# Editing a minibinder against EngB

The target is the probable GTP-binding protein EngB.

Target sequence: MSDQTPQFGQTPSEAEPDAVALEAGRKLFAGECTFFHGTQRLDQLPPPMGVEIAFAGRSNVGKSTLVNALTGRKTLARASSQPGRTKQLNFFNLADQLVLVDMPGYGYAQAAKDVKEDWQGLMFSYLRGRPNLRRVMLLVDARVEFKASDIAVMELLDKAAVTFQLVVTKADAVKPTPLQRRVADVYAAARAHPAAHPHVFVTSSDTGSGIAELRAALAGLTD

Starting binder: MTLREAIEKLYEPFQIRLRRLFEALDRAKSFEEWGRVRREIRELKEWYRRELRRIKEEYRKRRRR

Modelled complex:
Amino acid sequence: MSDQTPQFGQTPSEAEPDAVALEAGRKLFAGECTFFHGTQRLDQLPPPMGVEIAFAGRSNVGKSTLVNALTGRKTLARASSQPGRTKQLNFFNLADQLVLVDMPGYGYAQAAKDVKEDWQGLMFSYLRGRPNLRRVMLLVDARVEFKASDIAVMELLDKAAVTFQLVVTKADAVKPTPLQRRVADVYAAARAHPAAHPHVFVTSSDTGSGIAELRAALAGLTD
Amino acid sequence: MTLREAIEKLYEPFQIRLRRLFEALDRAKSFEEWGRVRREIRELKEWYRRELRRIKEEYRKRRRR
């Protein structure tokens, strides 16, 4: 039946966070952020003690840069394993309130079946089995259209029954009209996938655009 | 028992229940059945998170006493 009354005007949307949400995001991401675990094996995952947010995307999509922009820590992303070839999950403790999980990048032109094969082990088992994984931030480059590998990852996230949210990166590298088209296409993808959160973040780590809003949304997932 | 041990005792039965639900999700034959199993998965995860918060709060109170 109708759930609409609790949603109308009572909670700030992720598109337009209020000052309280923005400050919560700022405070959280100003805290200490420390790498504490990395593994390629399911039996070596850390106990699920806190809220987890995972970051995924094609190699070179700007994942390290985005995480550095969120946390203000340049060395954090460099401490993670190299993108693309590593099938390691890396875990970072943010202010004892949030765990950031760095998932390995997938190939730029990788065929859908190859992505599914690569992820079928550790990644898919992590996604399905992790009770405190609240959201996967799936990064897509503003300059590049969806590839078969991106579609395969979204389908795997649907099958894992884990909420994912699309984040457009490097928005400053695209002129306004093509950017609007790209963002519209990304929203269309969000609507087409049952696990996708309906709001899309559009970010530029270079200018800082969208970063405060993303921080606010992620802080809203802690407890 | 330690906080870590308490969490591990919560996590083990959660994994068993979750695996059964994903097996059911993979076998679902209708949109209605599929939707119901997805809701059960979401509810199980919410239960785990509530229990985890309760355990953490109880251990925090013990350390302050």
């Amino acid at each position: 039946m109708s759930d609409q009354t609790p949603q109308f005007g009572q909670t700030p949307s992720e598109a337009e966070p209020d000052a309280v949400a923005l400050e919560a995001g700022r405070k959280l991401f100003a805290g200490e952020c420390t790498f504490f675990h990395g593994t390629q094996r399911l039996d070596q995952l850390p106990p699920p003690m806190g809220v987890e947010i995972a970051f995924a995307g094609r190699s070179n999509v700007g994942k390290s840069t985005l995480v550095n922009a969120l946390t203000g820590r340049k060395t954090l992303a460099r401490a993670s394993s190299q993108p693309g070839r590593t099938k390691q999950l890396n875990f970072f403790n943010l202010a004892d309130q949030l765990v950031l999980v760095d998932m390995p990048g997938y190939g730029y032109a990788q065929a859908a079946k190859d992505v599914k094969e690569d992820w079928q082990g550790l990644m898919f088992s992590y996604l399905r089995g992790r009770p405190n994984l609240r959201r996967v931030m799936l990064l897509v480059d503003a300059r590049v259209e969806f590839k078969a590998s991106d579609i395969a990852v979204m389908e795997l996230l649907d099958k894992a029954a884990v909420t994912f949210q699309l984040v457009v990166t490097k928005a400053d590298a695209v002129k306004p009209t093509p950017l609007q088209r790209r963002v519209a296409d990304v929203y269309a993808a969000a609507r087409a996938h049952p696990a996708a959160h309906p709001h899309v973040f559009v970010t530029s780590s270079d200018t800082g655009s969208g970063i405060a809003e993303l921080r606010a949304a992620l802080a809203g997932l802690t407890d | 028992m330690t906080l870590r041990e308490a969490i591990e005792k919560l996590y083990e039965p959660f994994q068993i229940r979750l695996r059964r639900l994903f097996e059911a999700l993979d076998r679902a034959k209708s949109f209605e059945e599929w939707g119901r199993v997805r809701r059960e998965i979401r509810e199980l995860k919410e239960w785990y998170r509530r229990e985890l918060r309760r355990i953490k709060e109880e251990y925090r109170k013990r350390r302050r006493r």

Every structure and outcome here is computed, and none comes from a measurement.

1. Q: The binder's Y11 rests on target P48 and P131, while its E40 has no steady contact. Is Y11→F + E40→Q predicted to bind tighter, looser or the same? A: Tighter, so this variant becomes the reference, the design that further edits build on. F11 keeps both proline contacts, and Q40 has no steady partner. A nonpolar patch may suit a ring without a hydroxyl, though either edit could be responsible.

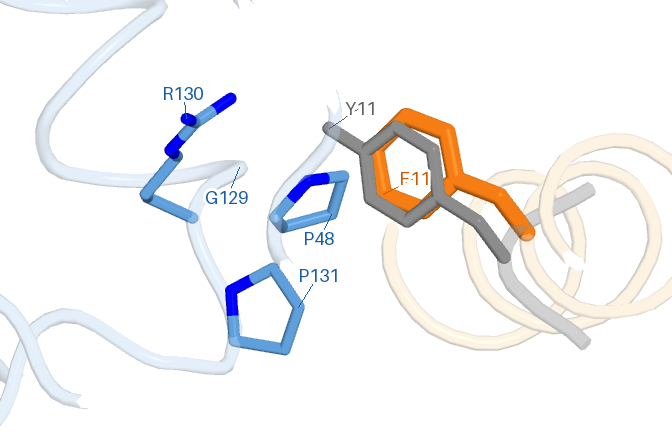
Y11→F near target P48, G129, R130 and P131, with the old side chain gray, the new one orange and target residues blue. Only one of the repeated predictions is pictured each time, with dashes for its possible hydrogen bonds; a bond that most other predictions lack is treated as absent in the text.

2. Q: Binder F22, in helix 1, lies against target R128, A160 and A161, and binder R53 grazes target D223. Is F22→N + R53→G an upgrade? A: No, a predicted downgrade. N22 reaches only R128, G53 has no steady contact, and binder W34 loses target P194. A small polar amide probably covers this surface less well than a ring.

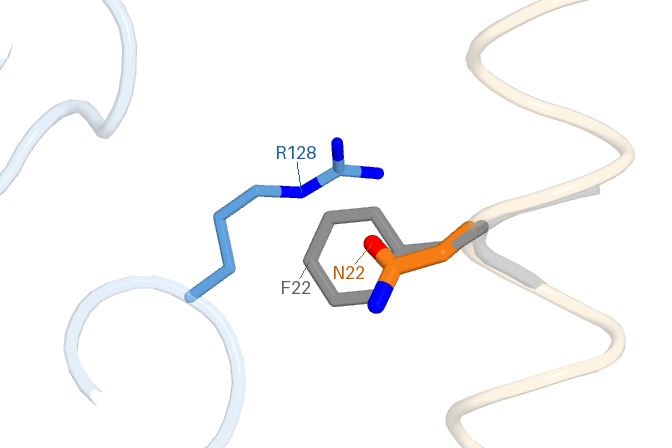
F22→N beside target R128, with the old binder laid onto the new pose.

3. Q: Binder L3 brushes target M49, and F22 covers target R128, A160 and A161. Does L3→S + F22→Y give better affinity than the reference? A: No, far poorer predicted affinity. The binder has no reliable placement, so its new contacts are unknown. Both edits introduce a hydroxyl where a nonpolar surface may be preferred.

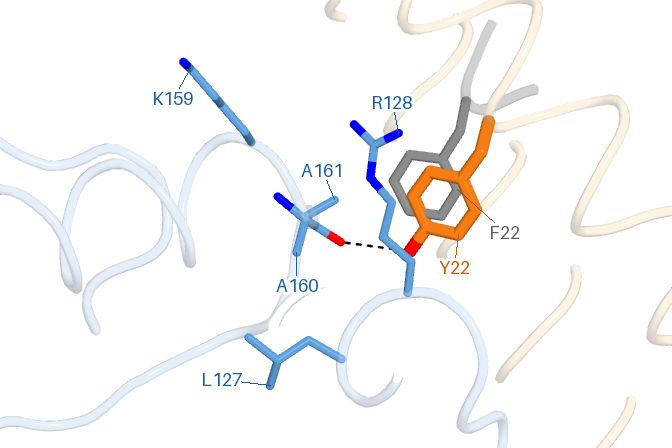
F22→Y with target R128, A160 and A161.

4. Q: Binder Y48, in helix 2, sits on target P48 and P131, while F22 occupies the patch around target A160. What is the verdict on F22→Y + Y48→N: tighter, looser or the same? A: Much looser, as modelled, with no trustworthy bound arrangement. Taking a ring off the prolines is plausibly costly. Y22 is again a suspect, but neither variant carrying it tests it alone.

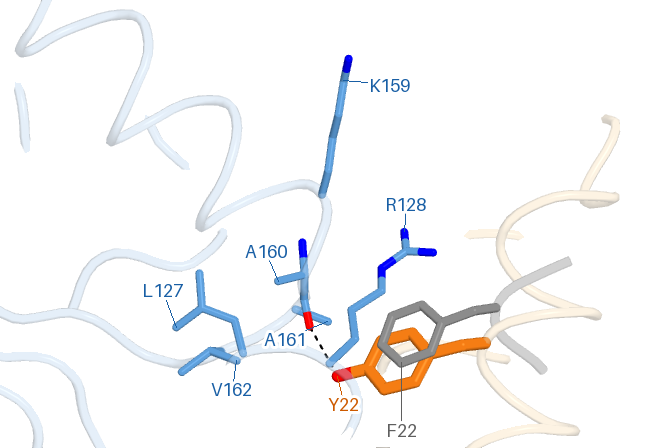
F22→Y amid target L127, R128 and K159 through V162.

5. Q: Binder L3 touches target M49 lightly, and L52 presses against it from helix 2. Is L3→A + L52→I an upgrade? A: No, a large predicted downgrade. Where the binder sits becomes uncertain. Shortening one leucine and moving the branch point of the other may spoil the fit around that methionine.

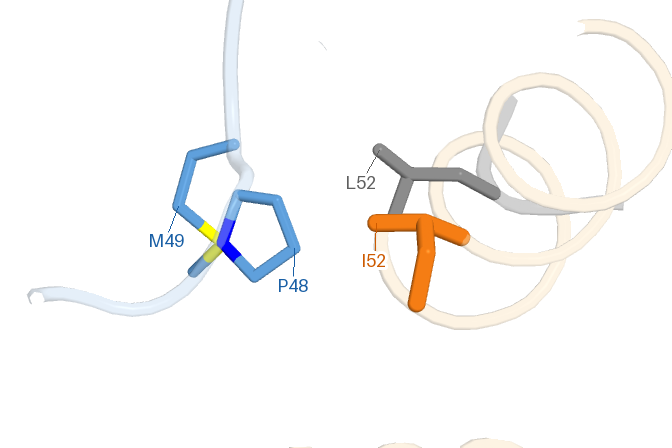
L52→I next to target P48 and M49.

6. Q: Binder L25 skims target R128, K159 and A161, and binder R38 leans on A161. Does L25→V + R38→H improve on the reference's affinity? A: No, computed affinity is far poorer. There is no dependable complex to inspect. Both replacements are shorter, so lost reach toward A161 is one possible cause.

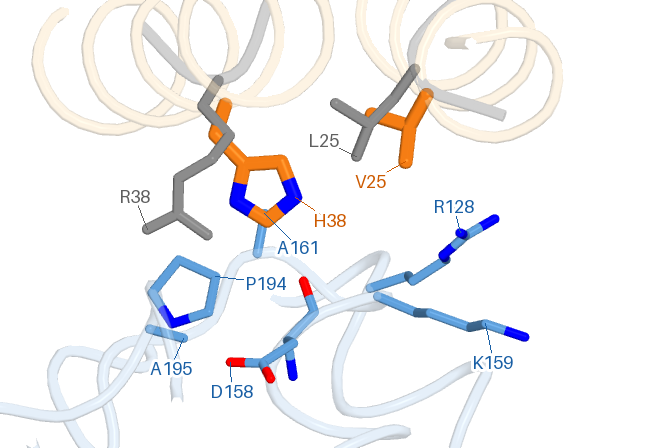
R38→H and L25→V with target R128, D158, K159 and A161.

7. Q: Binder F14 meets target P131, and R53 just reaches target D223. Is binding tighter, looser or the same with F14→W + R53→E? A: Looser, by prediction. W14 keeps P131 and adds target G129, while E53 has no steady partner. A negative charge near the acidic D223 may outweigh anything the larger ring offers.

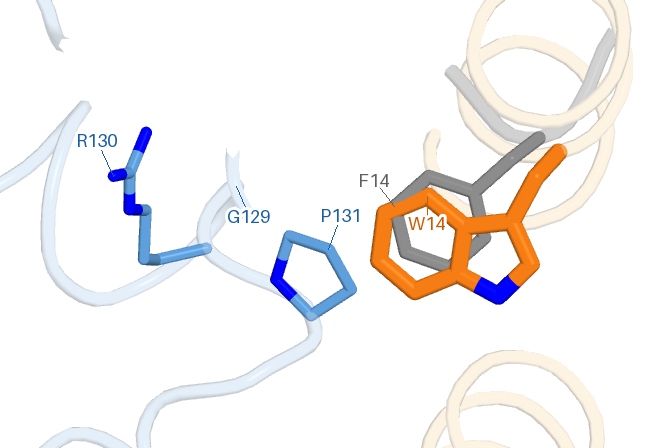
F14→W alongside target G129, R130 and P131.

8. Q: Binder R38 contacts target A161, and binder K56 hydrogen-bonds to the backbone of target M49. Is R38→A + K56→Q an upgrade? A: No, a modelled downgrade. Q56 preserves the backbone bond and binder F31 picks up target P194, but A38 hardly reaches A161. Losing the long arginine seems the likelier cost.

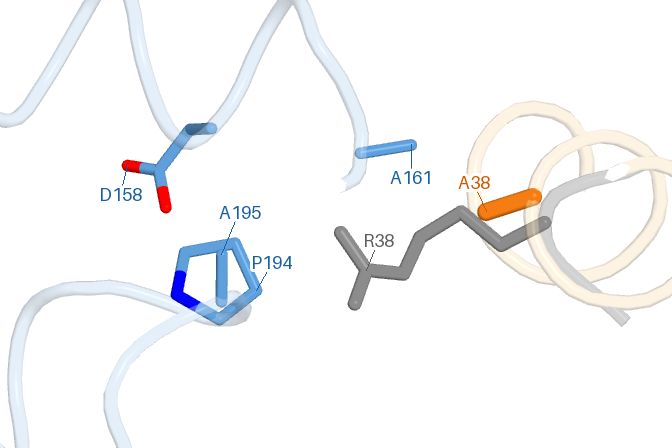
R38→A near target D158, A161, P194 and A195.

9. Q: Binder F14 lies on target P131. Binder R49 hydrogen-bonds to that proline's backbone but also sits against the positively charged target R134. Does F14→W + R49→M give better affinity than the reference? A: Yes, better predicted affinity, and both edits carry forward. W14 spans target G129 and P131, and the binder's new M49 rests on target N132. Since W14 also appears in losing variant 7, relief of repulsion between the arginines is an appealing explanation, though the tryptophan may contribute.

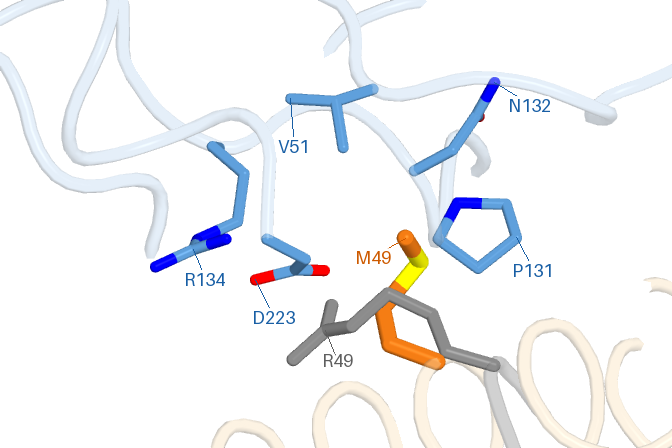
Binder edit R49→M with target P131, N132 and R134.

10. Q: In this reference, binder L3 lies against target M49, while R38 touches target A161 and hydrogen-bonds to the backbone of target D158. Does L3→Q + R38→M bind tighter, looser or the same? A: Far looser in the prediction, with no clear docking position. Methionine cannot donate arginine's hydrogen bond, and glutamine makes a nonpolar contact polar. Either could hurt.

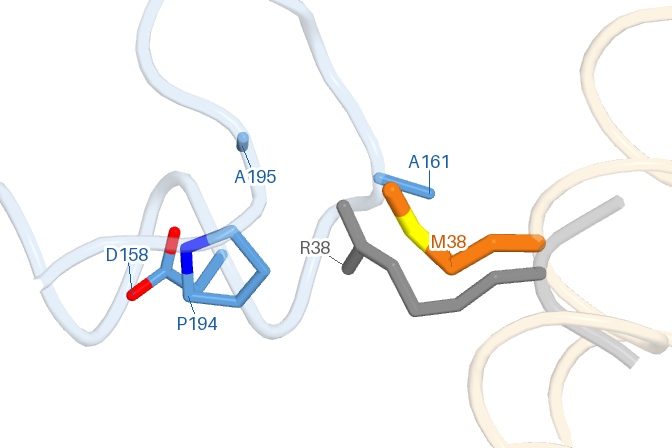
R38→M beside target D158, A161, P194 and A195.

11. Q: Binder F22 covers target R128, A160 and A161, and binder M49 meets target N132. Is F22→L + M49→F an upgrade? A: No, a steep computed downgrade, and the binder cannot be placed reliably. Both sites stay hydrophobic, which suggests that shape matters: perhaps a flat ring at 22, a flexible chain at 49, or both.

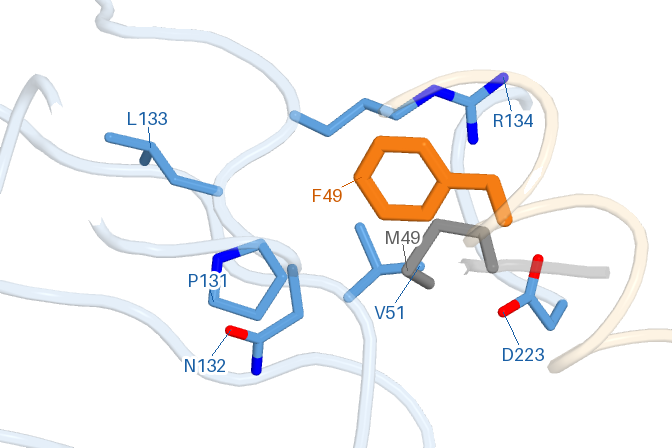
Binder edit M49→F among target V51, P131, N132 and R134.

12. Q: Binder E8, in helix 1, makes no lasting contact with the target. Does E8→M give better affinity than the reference? A: Yes, predicted affinity improves, and this becomes the reference. M8 settles on target P47. This edit stands alone and so earns the credit, probably because a flexible nonpolar chain extends the interface onto the proline ring.

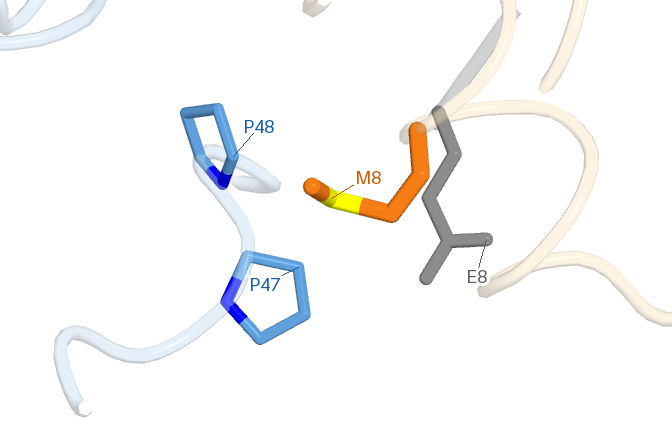
E8→M by target P47 and P48.

13. Q: Binder I7 contacts target M49. Binder Y48 rests on target P48 and P131 and hydrogen-bonds to the P48 backbone. What is the verdict on I7→V + Y48→F: tighter, looser or the same? A: Tighter, as computed, and both edits join the reference. V7 touches target P48 as well as M49, while F48 keeps both prolines without the hydrogen bond. Nonpolar fit may matter more here than that bond, although the two edits cannot be separated.

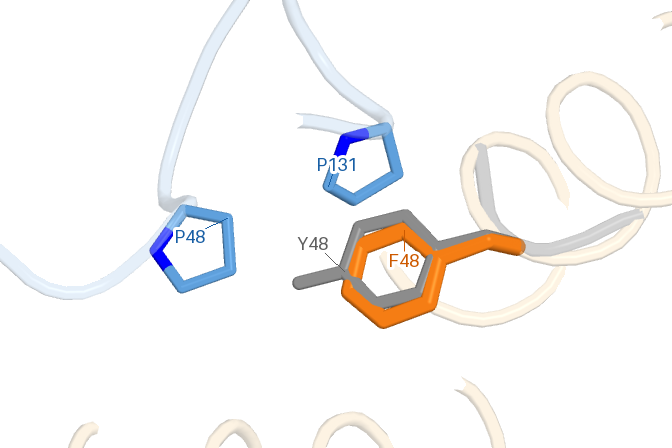
Binder edit Y48→F with target P48 and P131.

14. Q: Binder R4 lies along target P47, and binder R19 has no steady contact. Is R4→E + R19→A an upgrade? A: No, more of a predicted sidegrade, so the reference stays. E4 still meets P47, and A19 remains unengaged. The contact at position 4 seems to depend more on the side chain's carbon stem than on its charge.

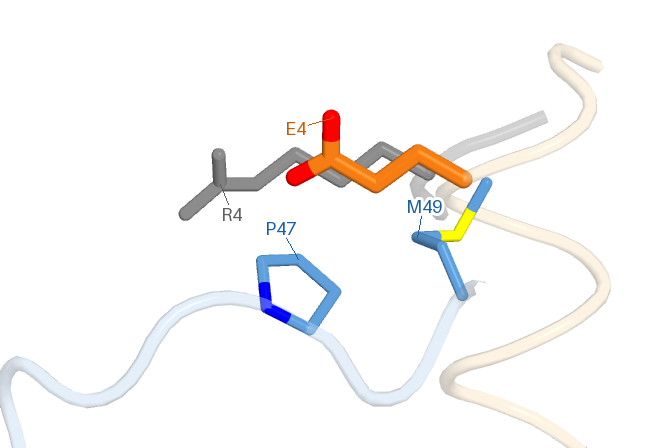
R4→E near target P47 and M49.

15. Q: Binder R38 bonds to the target's D158 backbone and touches its A161, while binder L52 sits on target M49. Does R38→Y + L52→Q beat the reference's affinity? A: No, modelled affinity is poorer. Y38 keeps only A161. Q52 retains target M49 and hydrogen-bonds to the backbone of target P48 and G50. Binder R42 gains contact with A161 and a bond to target T163, and binder K45 bonds to the target's A160 backbone, but K56 loses its bond to target M49. The new polar contacts apparently fail to repay the losses, perhaps because burying polar groups means stripping away water.

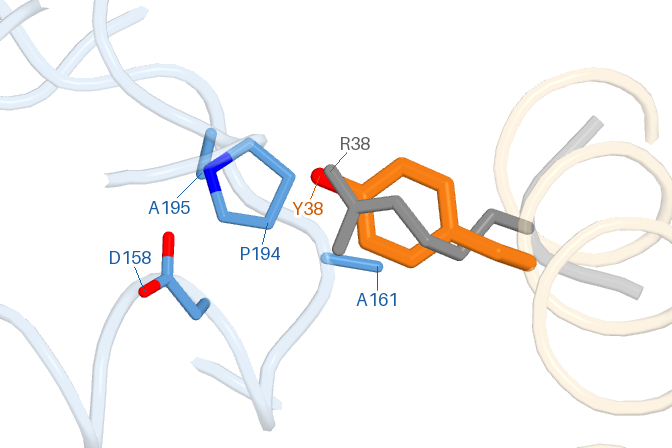
R38→Y with target D158, A161, P194 and A195.

16. Q: Binder M8 rests on target P47, and K45 hydrogen-bonds to the backbone of target A161. Is M8→Y + K45→V tighter, looser or the same? A: Predicted binding is much looser. Y8 still touches P47, V45 trades the backbone bond for contact with target P131, and binder L18 loses target G129. The missing bond and valine's weaker preference for helices may contribute, as may the bulkier Y8.

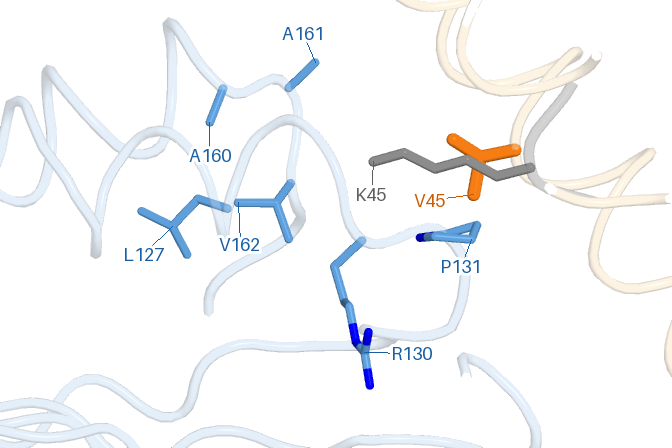
K45→V near target P131, A160 and A161.

The best design overall is variant 13, predicted to bind far better than the start. It carries I7→V + E8→M + Y11→F + F14→W + E40→Q + Y48→F + R49→M.

Final binder: MTLREAVMKLFEPWQIRLRRLFEALDRAKSFEEWGRVRRQIRELKEWFMRELRRIKEEYRKRRRR

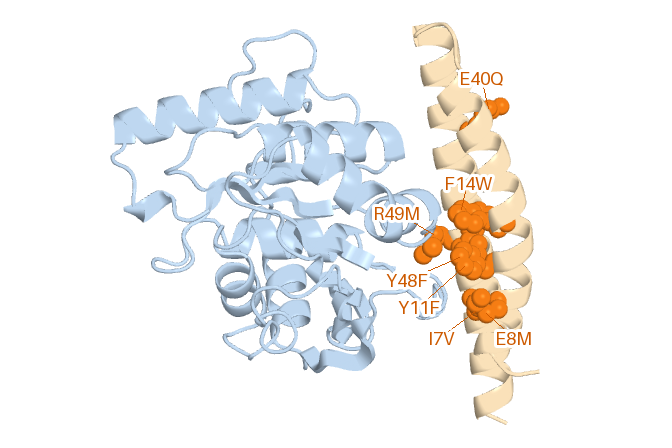
The whole final complex, with the target pale blue, the binder pale orange and side chains that differ from the start as orange spheres.

The predictions favor a binder that lays nonpolar side chains over the target's loops. Binder L3, V7, M8 and L52 cover the target's P47–M49 stretch, while the rings of binder F11, W14 and F48 gather around target P131. Binder L18 meets target G129, and W34 meets target P194. At binder position 22, phenylalanine is the favored cover for target R128, A160 and A161: variants with asparagine, tyrosine or leucine all fare worse, though each carries a second edit.

The favored polar contacts come mostly from long, basic side chains. Binder R38, K45 and K56 reach the target backbone at D158, A161 and M49, respectively. Salt bridges join binder D26 to target R128 and binder R53 to target D223.

With the caution that paired edits share the blame, the predictions argue against replacing binder R38 or K45, making L3 small or polar, or changing L52. They also disfavor an acid at binder position 53, near target D223. At binder position 49, beside target R134, they lean toward flexible, neutral methionine over positive arginine or bulky phenylalanine.